Design review of a minibinder against a Bacillaceae DUF4902 protein

The target was a DUF4902 domain-containing protein from Bacillaceae, and the sequence used may cover just one domain of it. The binder was a helical minibinder of 75 residues. All structures and binding outcomes here were computed, and none was measured in an experiment.

Target sequence: MLGIKNYKPVFYGDSLEFIKNHGNRLRSMVNKNLCGMWTVHEVSSGEFWGDCPVVLLIGGQQLEFCSFKDQIAVSWNAIDVNESIIWYGSWDLRLEWRKNAIKGTSALTGSPVEGADLIETAQRGHSSTLKGLGLKTAKGYISLFNEFDETVLAFKKNEECLYTEI

Starting binder sequence: DPEERPRKKLERLFANVKSLEQVRFILLQLGFDEVLDRILSAVRGPVAKGDAEGAREIIVEIAMEELEERERRMR

A model of the two together, with the target as the first chain:
Amino acid sequence: MLGIKNYKPVFYGDSLEFIKNHGNRLRSMVNKNLCGMWTVHEVSSGEFWGDCPVVLLIGGQQLEFCSFKDQIAVSWNAIDVNESIIWYGSWDLRLEWRKNAIKGTSALTGSPVEGADLIETAQRGHSSTLKGLGLKTAKGYISLFNEFDETVLAFKKNEECLYTEI
Amino acid sequence: DPEERPRKKLERLFANVKSLEQVRFILLQLGFDEVLDRILSAVRGPVAKGDAEGAREIIVEIAMEELEERERRMR
Repeated sequence: MLGIKNYKPVFYGDSLEFIKNHGNRLRSMVNKNLCGMWTVHEVSSGEFWGDCPVVLLIGGQQLEFCSFKDQIAVSWNAIDVNESIIWYGSWDLRLEWRKNAIKGTSALTGSPVEGADLIETAQRGHSSTLKGLGLKTAKGYISLFNEFDETVLAFKKNEECLYTEI
Repeated sequence: DPEERPRKKLERLFANVKSLEQVRFILLQLGFDEVLDRILSAVRGPVAKGDAEGAREIIVEIAMEELEERERRMR
């Protein structure tokens, strides 16, 4: 998927189903160090490419987060960040993995994870919608969430979202 | 502005539309399958005439309409 070898994620819009499948593994990251983050960037502009997964290395486990349509996916240890991202060859789009390239990432690297939150939007007259994943660390917070089918990274909680400890 | 980011991306991706195959590929990679047939039908004329700018405008407007609908459902 997305020109990334061996990447075949399962997407979720439902928080309960997401937690049923990933909750235990997400909880197991508590007290493990956030060792690095890899993001995809367009080569010529350097701009973050939020359609592609974001990769977090936590205690030797590779967490892979992706936003697609109005859903999110988490997968584990599937992506090799040292391999090329290959788009359909008739298009002049060049993408590459970059380590710790997002401003604010360095401040969190080396910090133990203290907890994981489910990020949801609360809609009037609707059930909550699964939006993303938040990680609390000893040195700060990082959110990964779906906005307009792209992953957005933030280093503080959004007042318009619901954060529920996993 | 949260709408400006995806709009600029779409404008860049479709800056030089040359074929319906390119349009189909990019839209499927970005998850626009629900509006794919509508977009391809709308840009068939402009693409056949080599009107890359006209094709781009149609694609971006329909794709942004779908993104806005998805965000509305998430609010």

The site was built from strands and loops. Its loops presented the aromatic residues W49, W87, Y88, W91 and F148, among acidic residues such as E42, E47, D51, D70, E147, D149 and E150.

In the starting model, binder helix 1 set P2, E3 and P6 against target F148 and L13 against target W49 and L93, while its R5, K9 and R12 formed salt bridges to target acids. Helix 2 faced target W87, Y88 and W91, and the binder's loop residue D33 paired with target K69. Helix 4 ran past target F148, D149 and D70. Each variant was made from, and compared with, the best design so far, called the template. Mutations always refer to the binder.

F25A was predicted to bind far worse than the starting design. In helix 2, F25 had rested against target Y88, and with alanine there the binder could no longer be placed with confidence. Losing the contact between the rings may have mattered in this template, but without a reliable model the cause remained uncertain.

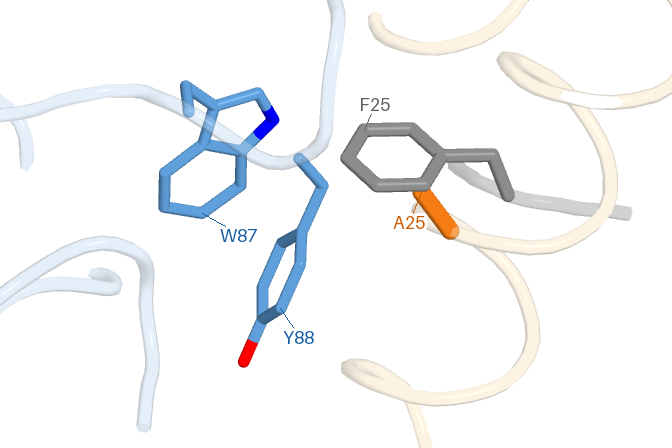
F25A beside target W87 and Y88, with the old side chain in gray, the new one in orange and target residues in blue. Here and below, any dashes link polar atoms that lie close in one sampled model; the text follows the consensus of the predictions, so the two can differ.

With F25Y/R75Y, predicted affinity decreased sharply. Tyrosine kept a ring at the position facing target Y88 and added a hydroxyl, while the terminal R75 had only grazed target Q123. No dependable complex emerged, so the two mutations could not be told apart. Keeping position 25 aromatic was not enough in this pairing.

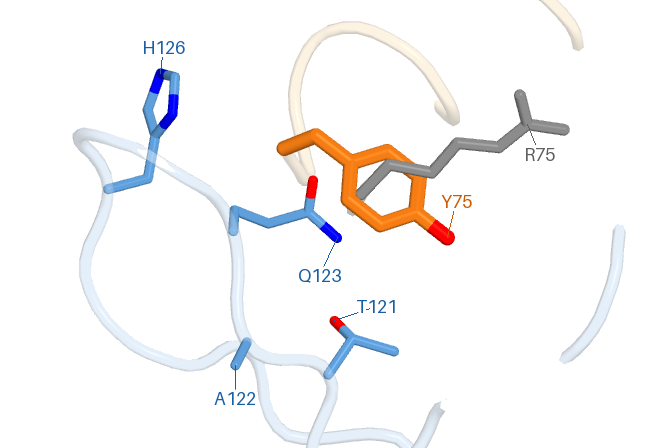
R75Y near target T121, A122, Q123 and H126, with the variant laid onto the earlier design's pose.

E3K/F25E was also expected to be a much weaker binder. It reversed the charge of binder E3, which lay against target F148, and put a carboxylate where F25 had met target Y88. An acid could be unwelcome near so acidic a site, but the binding mode was too uncertain to test that idea. The starting design remained the template.

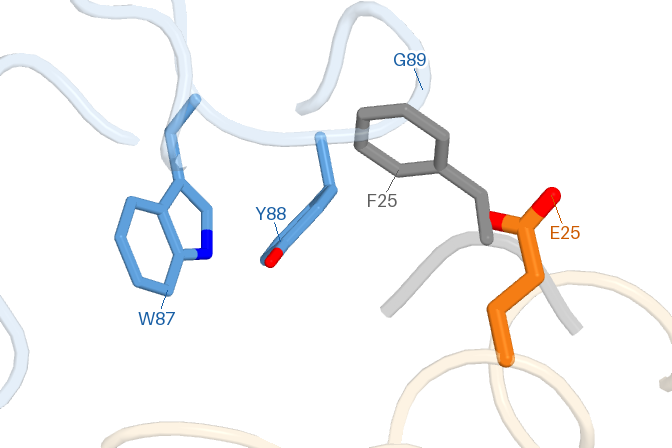
F25E with target W87, Y88 and G89.

E71Y left predicted affinity about the same. In helix 4, E71 had leaned on target E147 and F148 and hydrogen-bonded to the F148 backbone, whereas tyrosine kept only the packing against F148. Elsewhere, binder M74 reached target N146 and binder Q22 left target W91. The hydrogen bond from position 71 seemed dispensable, and the mutation was not kept.

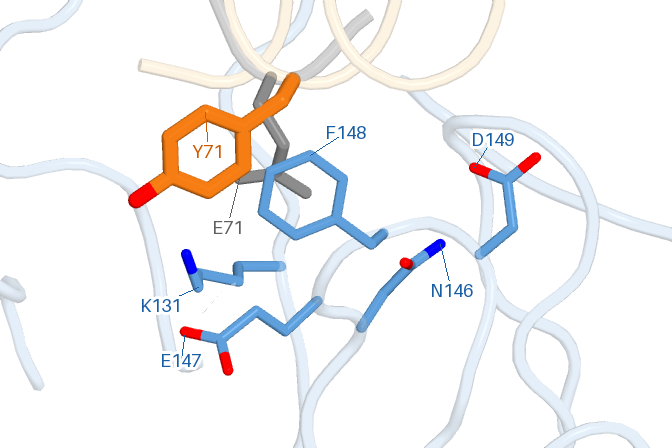
E71Y among target K131, N146, E147, F148 and D149.

E71H/R75Q was predicted to bind better and became the template. Histidine, like tyrosine, lay against target F148 and gave up the other contacts of E71. Q75 brushed target T121, A122, Q123 and K131, and binder M74 exchanged target T129 for N146. Removing an acid beside target E147, or an arginine near target K131, could have eased repulsion. However, tyrosine had removed the same acid with no predicted gain, and neither mutation was tested alone.

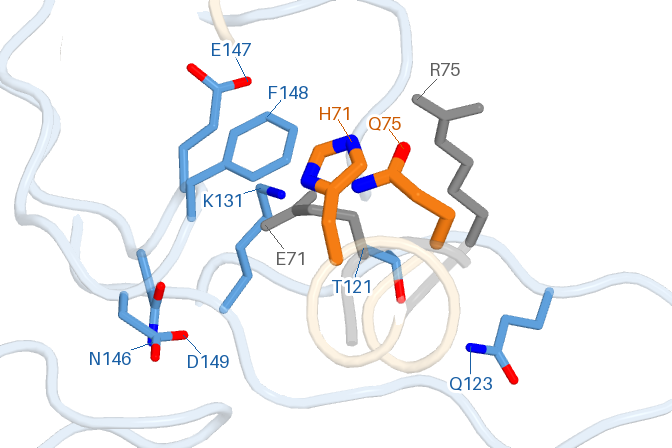
E71H/R75Q with target T121, Q123, K131, N146, E147, F148 and D149.

P2T/H71I was expected to hurt badly. Binder P2 and H71 had both touched target F148, from helices 1 and 4 respectively, and replacing them left no trustworthy placement. Threonine and isoleucine branch close to the backbone and may have fitted poorly around that ring, although either one could have been responsible.

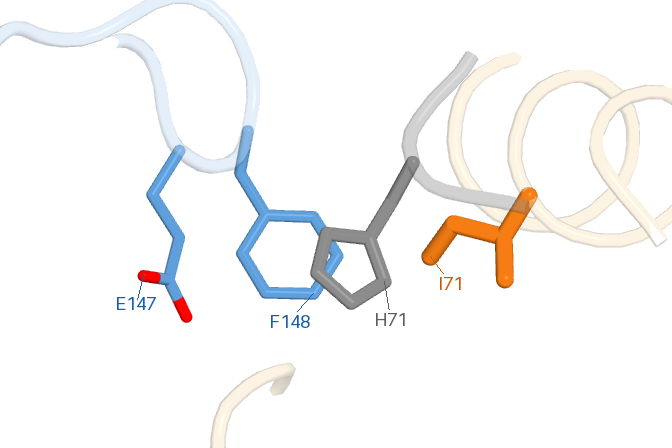
H71I next to target E147 and F148.

Predicted affinity fell steeply with R12I/R70K. In the template, R12 of helix 1 had formed a salt bridge with target E42 and a hydrogen bond with target S44. R70 of helix 4 had lain along target K69 and paired with target D149. Isoleucine cannot make such polar contacts, and lysine keeps the charge but has less reach and fewer hydrogen-bond donors. Either loss was a plausible cause, and the complex was too poorly defined to decide between them.

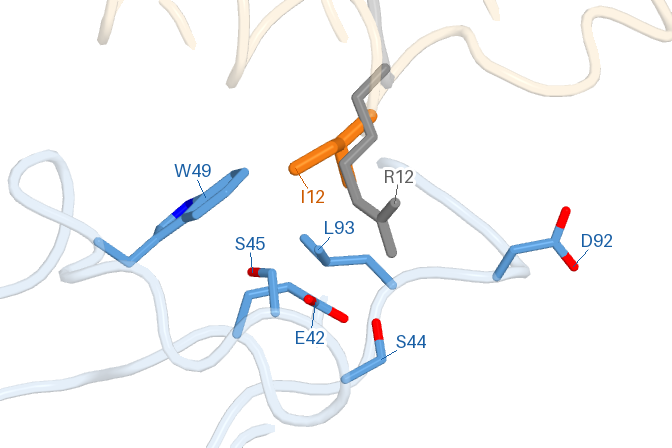
R12I with target E42, S44, S45, W49, D92 and L93.

K18T made no real difference to predicted binding. The binder's loop residue K18 had only skimmed target W91, and threonine made no lasting contact. Binder R12 picked up a salt bridge and a backbone hydrogen bond with target D92, without any evident benefit. The template stayed as it was.

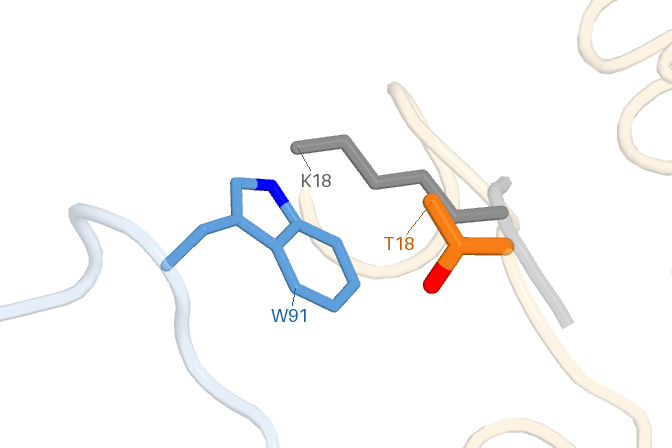
K18T near target W91.

R5M/E68K was expected neither to help nor to hurt, and was set aside. Methionine gave up the salt bridge from binder R5 to target E150 and only lightly touched target E47 and E150. Position 68, in helix 4, stayed at the fringe of target F148. Binder R12 again engaged target D92 and also settled against target W49. Either the R5 bridge contributed little, or the new R12 contacts and the charge reversal at position 68 made up for it.

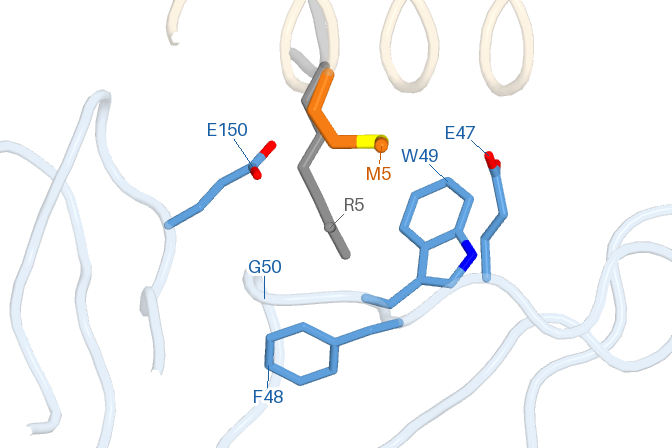
R5M with target E47, F48, W49, G50 and E150.

With E66K, predicted affinity increased, and the mutation was carried forward. Neither glutamate nor lysine at this helix 4 position had a persistent contact with the target. Elsewhere, binder Q29 gained a hydrogen bond to the backbone of target L2 and binder M74 regained target T129, while binder R70 came close to the like charge of target K69. The effect was apparently indirect. A more positive binder may have suited the acidic site, or lysine may have altered how helix 4 sat.

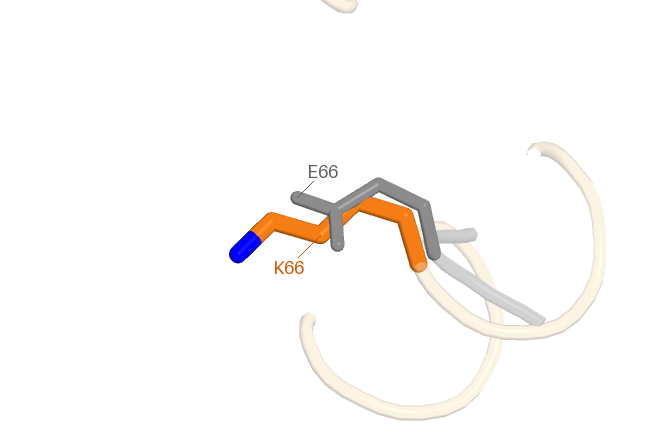
E66K, with no target residue close enough to be drawn.

R12F/M74Q was expected to be a weaker binder than the new template. Phenylalanine traded the salt bridge with target E42 for packing against target E42, W49 and L93. At the end of helix 4, M74 had nestled among target D70, T129, K131 and N146. Glutamine kept the D70 contact and the binder backbone's hydrogen bond to target T121, and added a hydrogen bond to the D70 backbone, but lost the rest. The new contacts apparently did not repay the lost charge pair and methionine packing, whose separate costs were unknown.

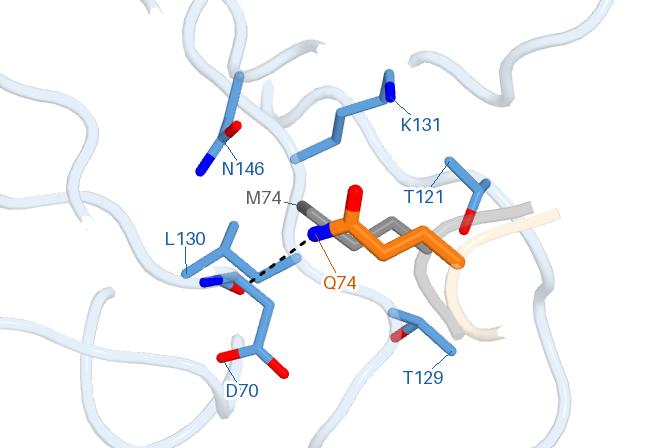
M74Q among target D70, T121, T129, L130, K131 and N146.

Predicted binding was essentially unchanged by P6Q/L28M, which was not adopted. In helix 1, Q6 replaced the proline's packing on target F148 with a hydrogen bond to that residue's backbone. In helix 2, methionine stayed as marginal to target F68 as leucine had been. Binder P2 gained contact with target E147, and binder R5 swapped its E147 salt bridge for a hydrogen bond to the target F48 backbone. Binder K9 lost its packing against target D51 and E150. These gains and losses may have roughly cancelled.

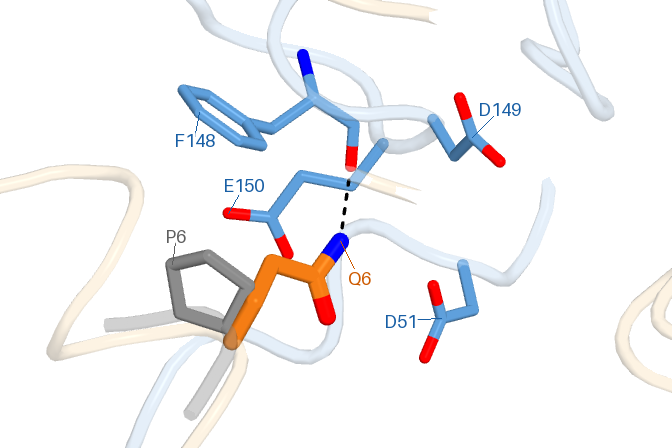
P6Q with target D51, F148, D149 and E150.

L28V/Q75H was predicted to bind worse. Valine remained at the edge of target F68. At the binder's terminus, a hydrogen bond from the Q75 backbone to target Q123 gave way to one between H75 and target K131, and binder R5 lost its bridge to target E147. The terminal rearrangement was a possible cause, but valine is also a poorer helix former than leucine and could have cost something without changing a contact.

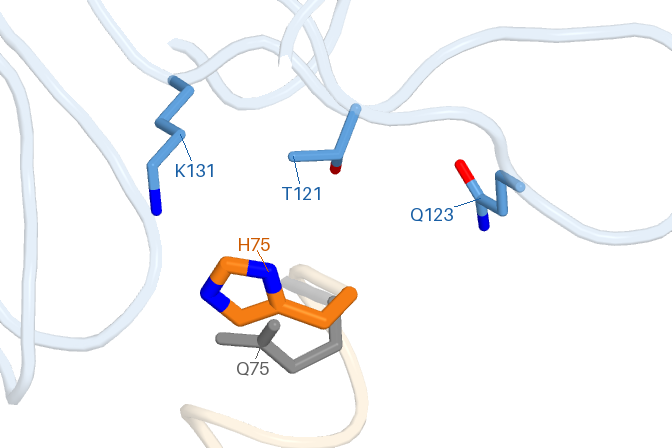
Q75H near target T121, Q123 and K131.

R12Y/N16K brought a large decrease in predicted affinity. Binder R12 had paired with target E42, and the loop residue N16 had grazed target W91. Neither replacement held a contact with the target, and binder K9 lost its packing against target D51. Every variant that removed R12 was predicted to bind worse, which suggested a role for its charge, though each also carried a second mutation.

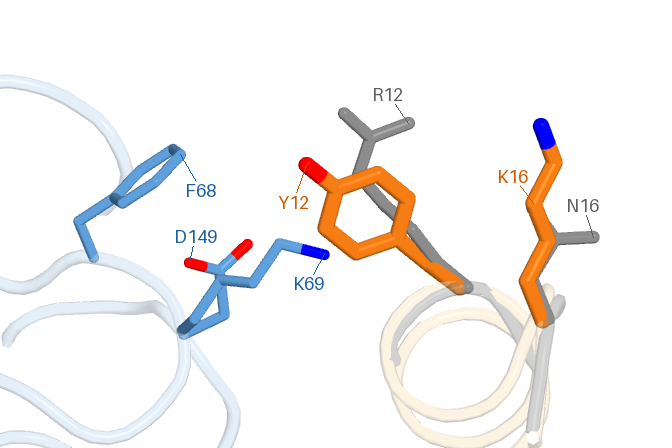
R12Y/N16K with target F68, K69 and D149, showing the old binder laid onto the new pose.

K9N was expected to hurt. From helix 1, the lysine had stretched along target W49 to form salt bridges with target D51 and E150. Asparagine still touched W49 and hydrogen-bonded to E150, but both bridges were gone, as was that from binder R5 to target E147. As a single mutation, this was good evidence that a long, positive side chain suited the spot better than a short, neutral one.

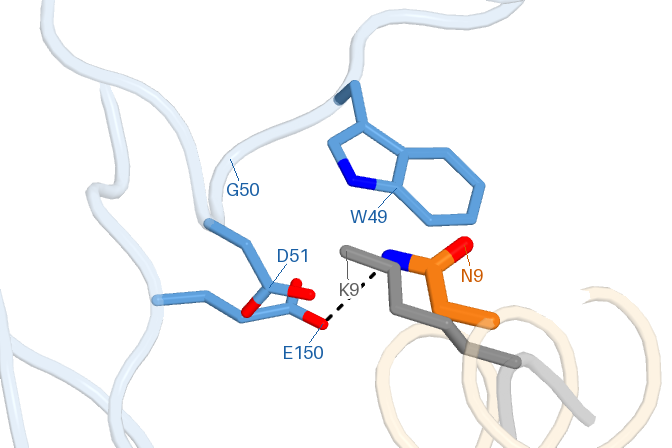
K9N with target W49, G50, D51 and E150.

L13H/L30D was predicted to bind much worse. Histidine retained the contact of L13 with target W49 and added one with target W87. In helix 2, L30 had packed against target D51 and W87, and aspartate lost that packing while placing a negative charge close to D51. Binder R5 also lost target E147, and binder Q29 lost target L2. Repulsion between the aspartates was the most evident explanation, although a polar residue at position 13 may have contributed.

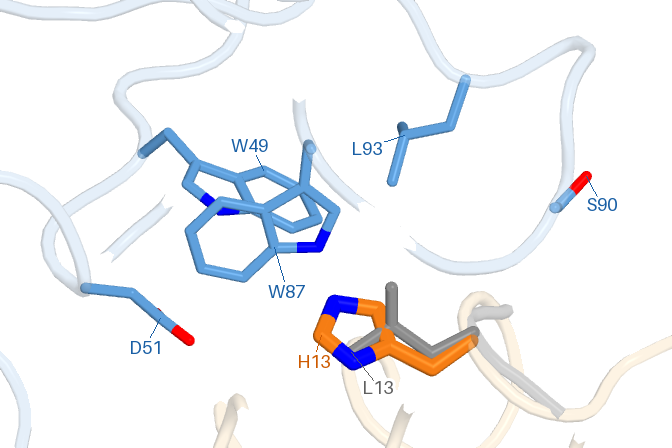
L13H among target W49, D51, W87, S90 and L93.

L28I was expected to bind about as well as the template and was not kept. Isoleucine, like leucine, scarcely reached target F68. Since it branches near the backbone as valine does, this hinted that Q75H had been the costlier half of L28V/Q75H, though valine's smaller size could also have mattered.

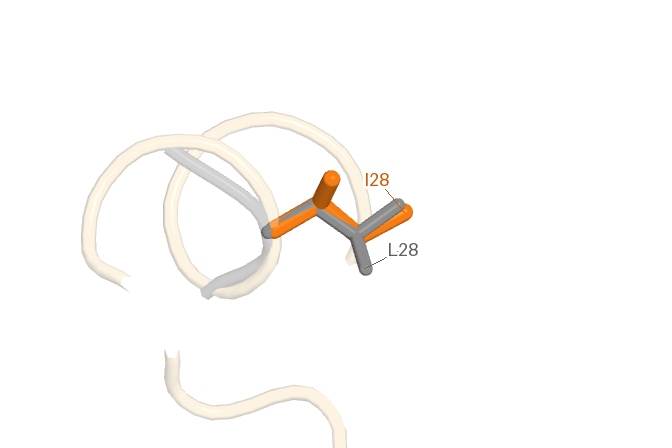
L28I, with no target residue near enough to be shown.

D1S/F25Q was expected to be a stronger binder and became the template. Position 1 had no stable target contact before or after. Glutamine gave up the packing of F25 against target Y88 without forming a lasting contact of its own, and binder Q29 lost its hydrogen bond to target L2. The contacts therefore did not explain the gain, though removing the terminal acid may have suited the acidic site. The result showed that a ring at position 25 was not essential. The earlier losses there may have reflected the particular replacements, their partner mutations or the older template.

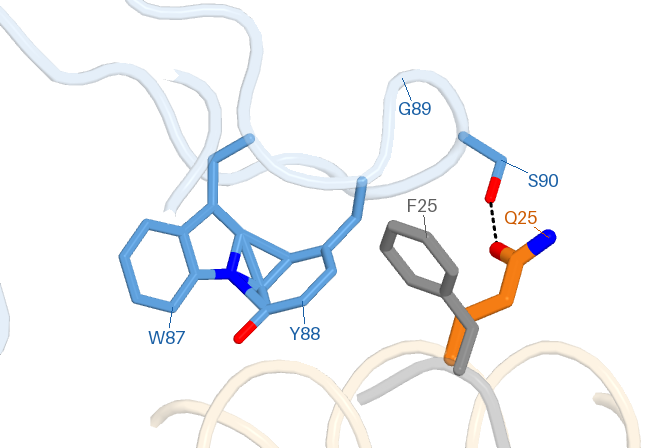
F25Q with target W87, Y88, G89 and S90.

That variant was the best design overall, differing from the start by D1S/F25Q/E66K/E71H/R75Q. It was predicted to bind far better than the starting design, and its interface was modelled with confidence.

Final binder sequence: SPEERPRKKLERLFANVKSLEQVRQILLQLGFDEVLDRILSAVRGPVAKGDAEGAREIIVEIAMEKLEERHRRMQ

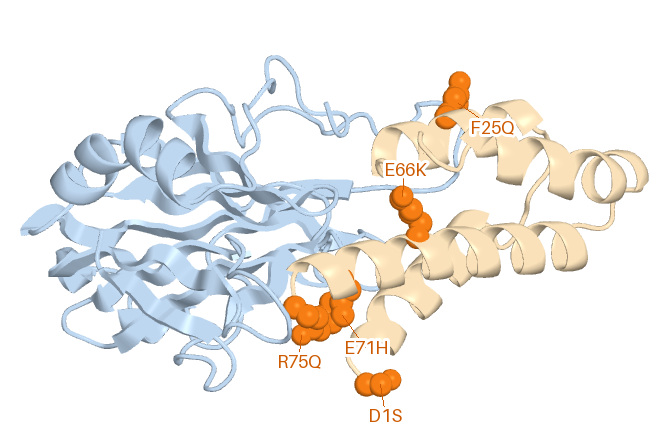
The whole final complex, with the target in pale blue, the binder in pale orange and the side chains that differ from the start as orange spheres.

Against this target, the predictions favored long, positive side chains facing the acids of the site. The clearest case was binder K9, between target D51 and E150. Paired mutations also supported keeping binder R12 by target E42 and E47 and, less firmly, binder R70 by target D149, whereas R5 appeared replaceable. Binder R73 and D33 paired with target D70 and K69 respectively, but were never varied. The final design had also shed acids at positions 1, 66 and 71, although only E66K showed a predicted gain on its own.

The favored packing surrounded target F148 with binder P2, E3, P6, L67 and H71, with tyrosine tolerated at 71 and glutamine at 6. Nonpolar side chains appeared to suit position 13 against target W49, position 30 against target W87, and position 74, where methionine reached target T129, K131 and N146. Binder Q22 and I26 covered target W91 and binder Q29 met target Y88, all untested by mutation, while position 25 needed no lasting contact and positions 18 and 28 offered little. The predictions argued against a short, neutral residue at 9 and, with the caution due to paired mutations, against an acid at 30, uncharged replacements at 12, glutamine at 74, and changing P2 and H71 together to branched side chains.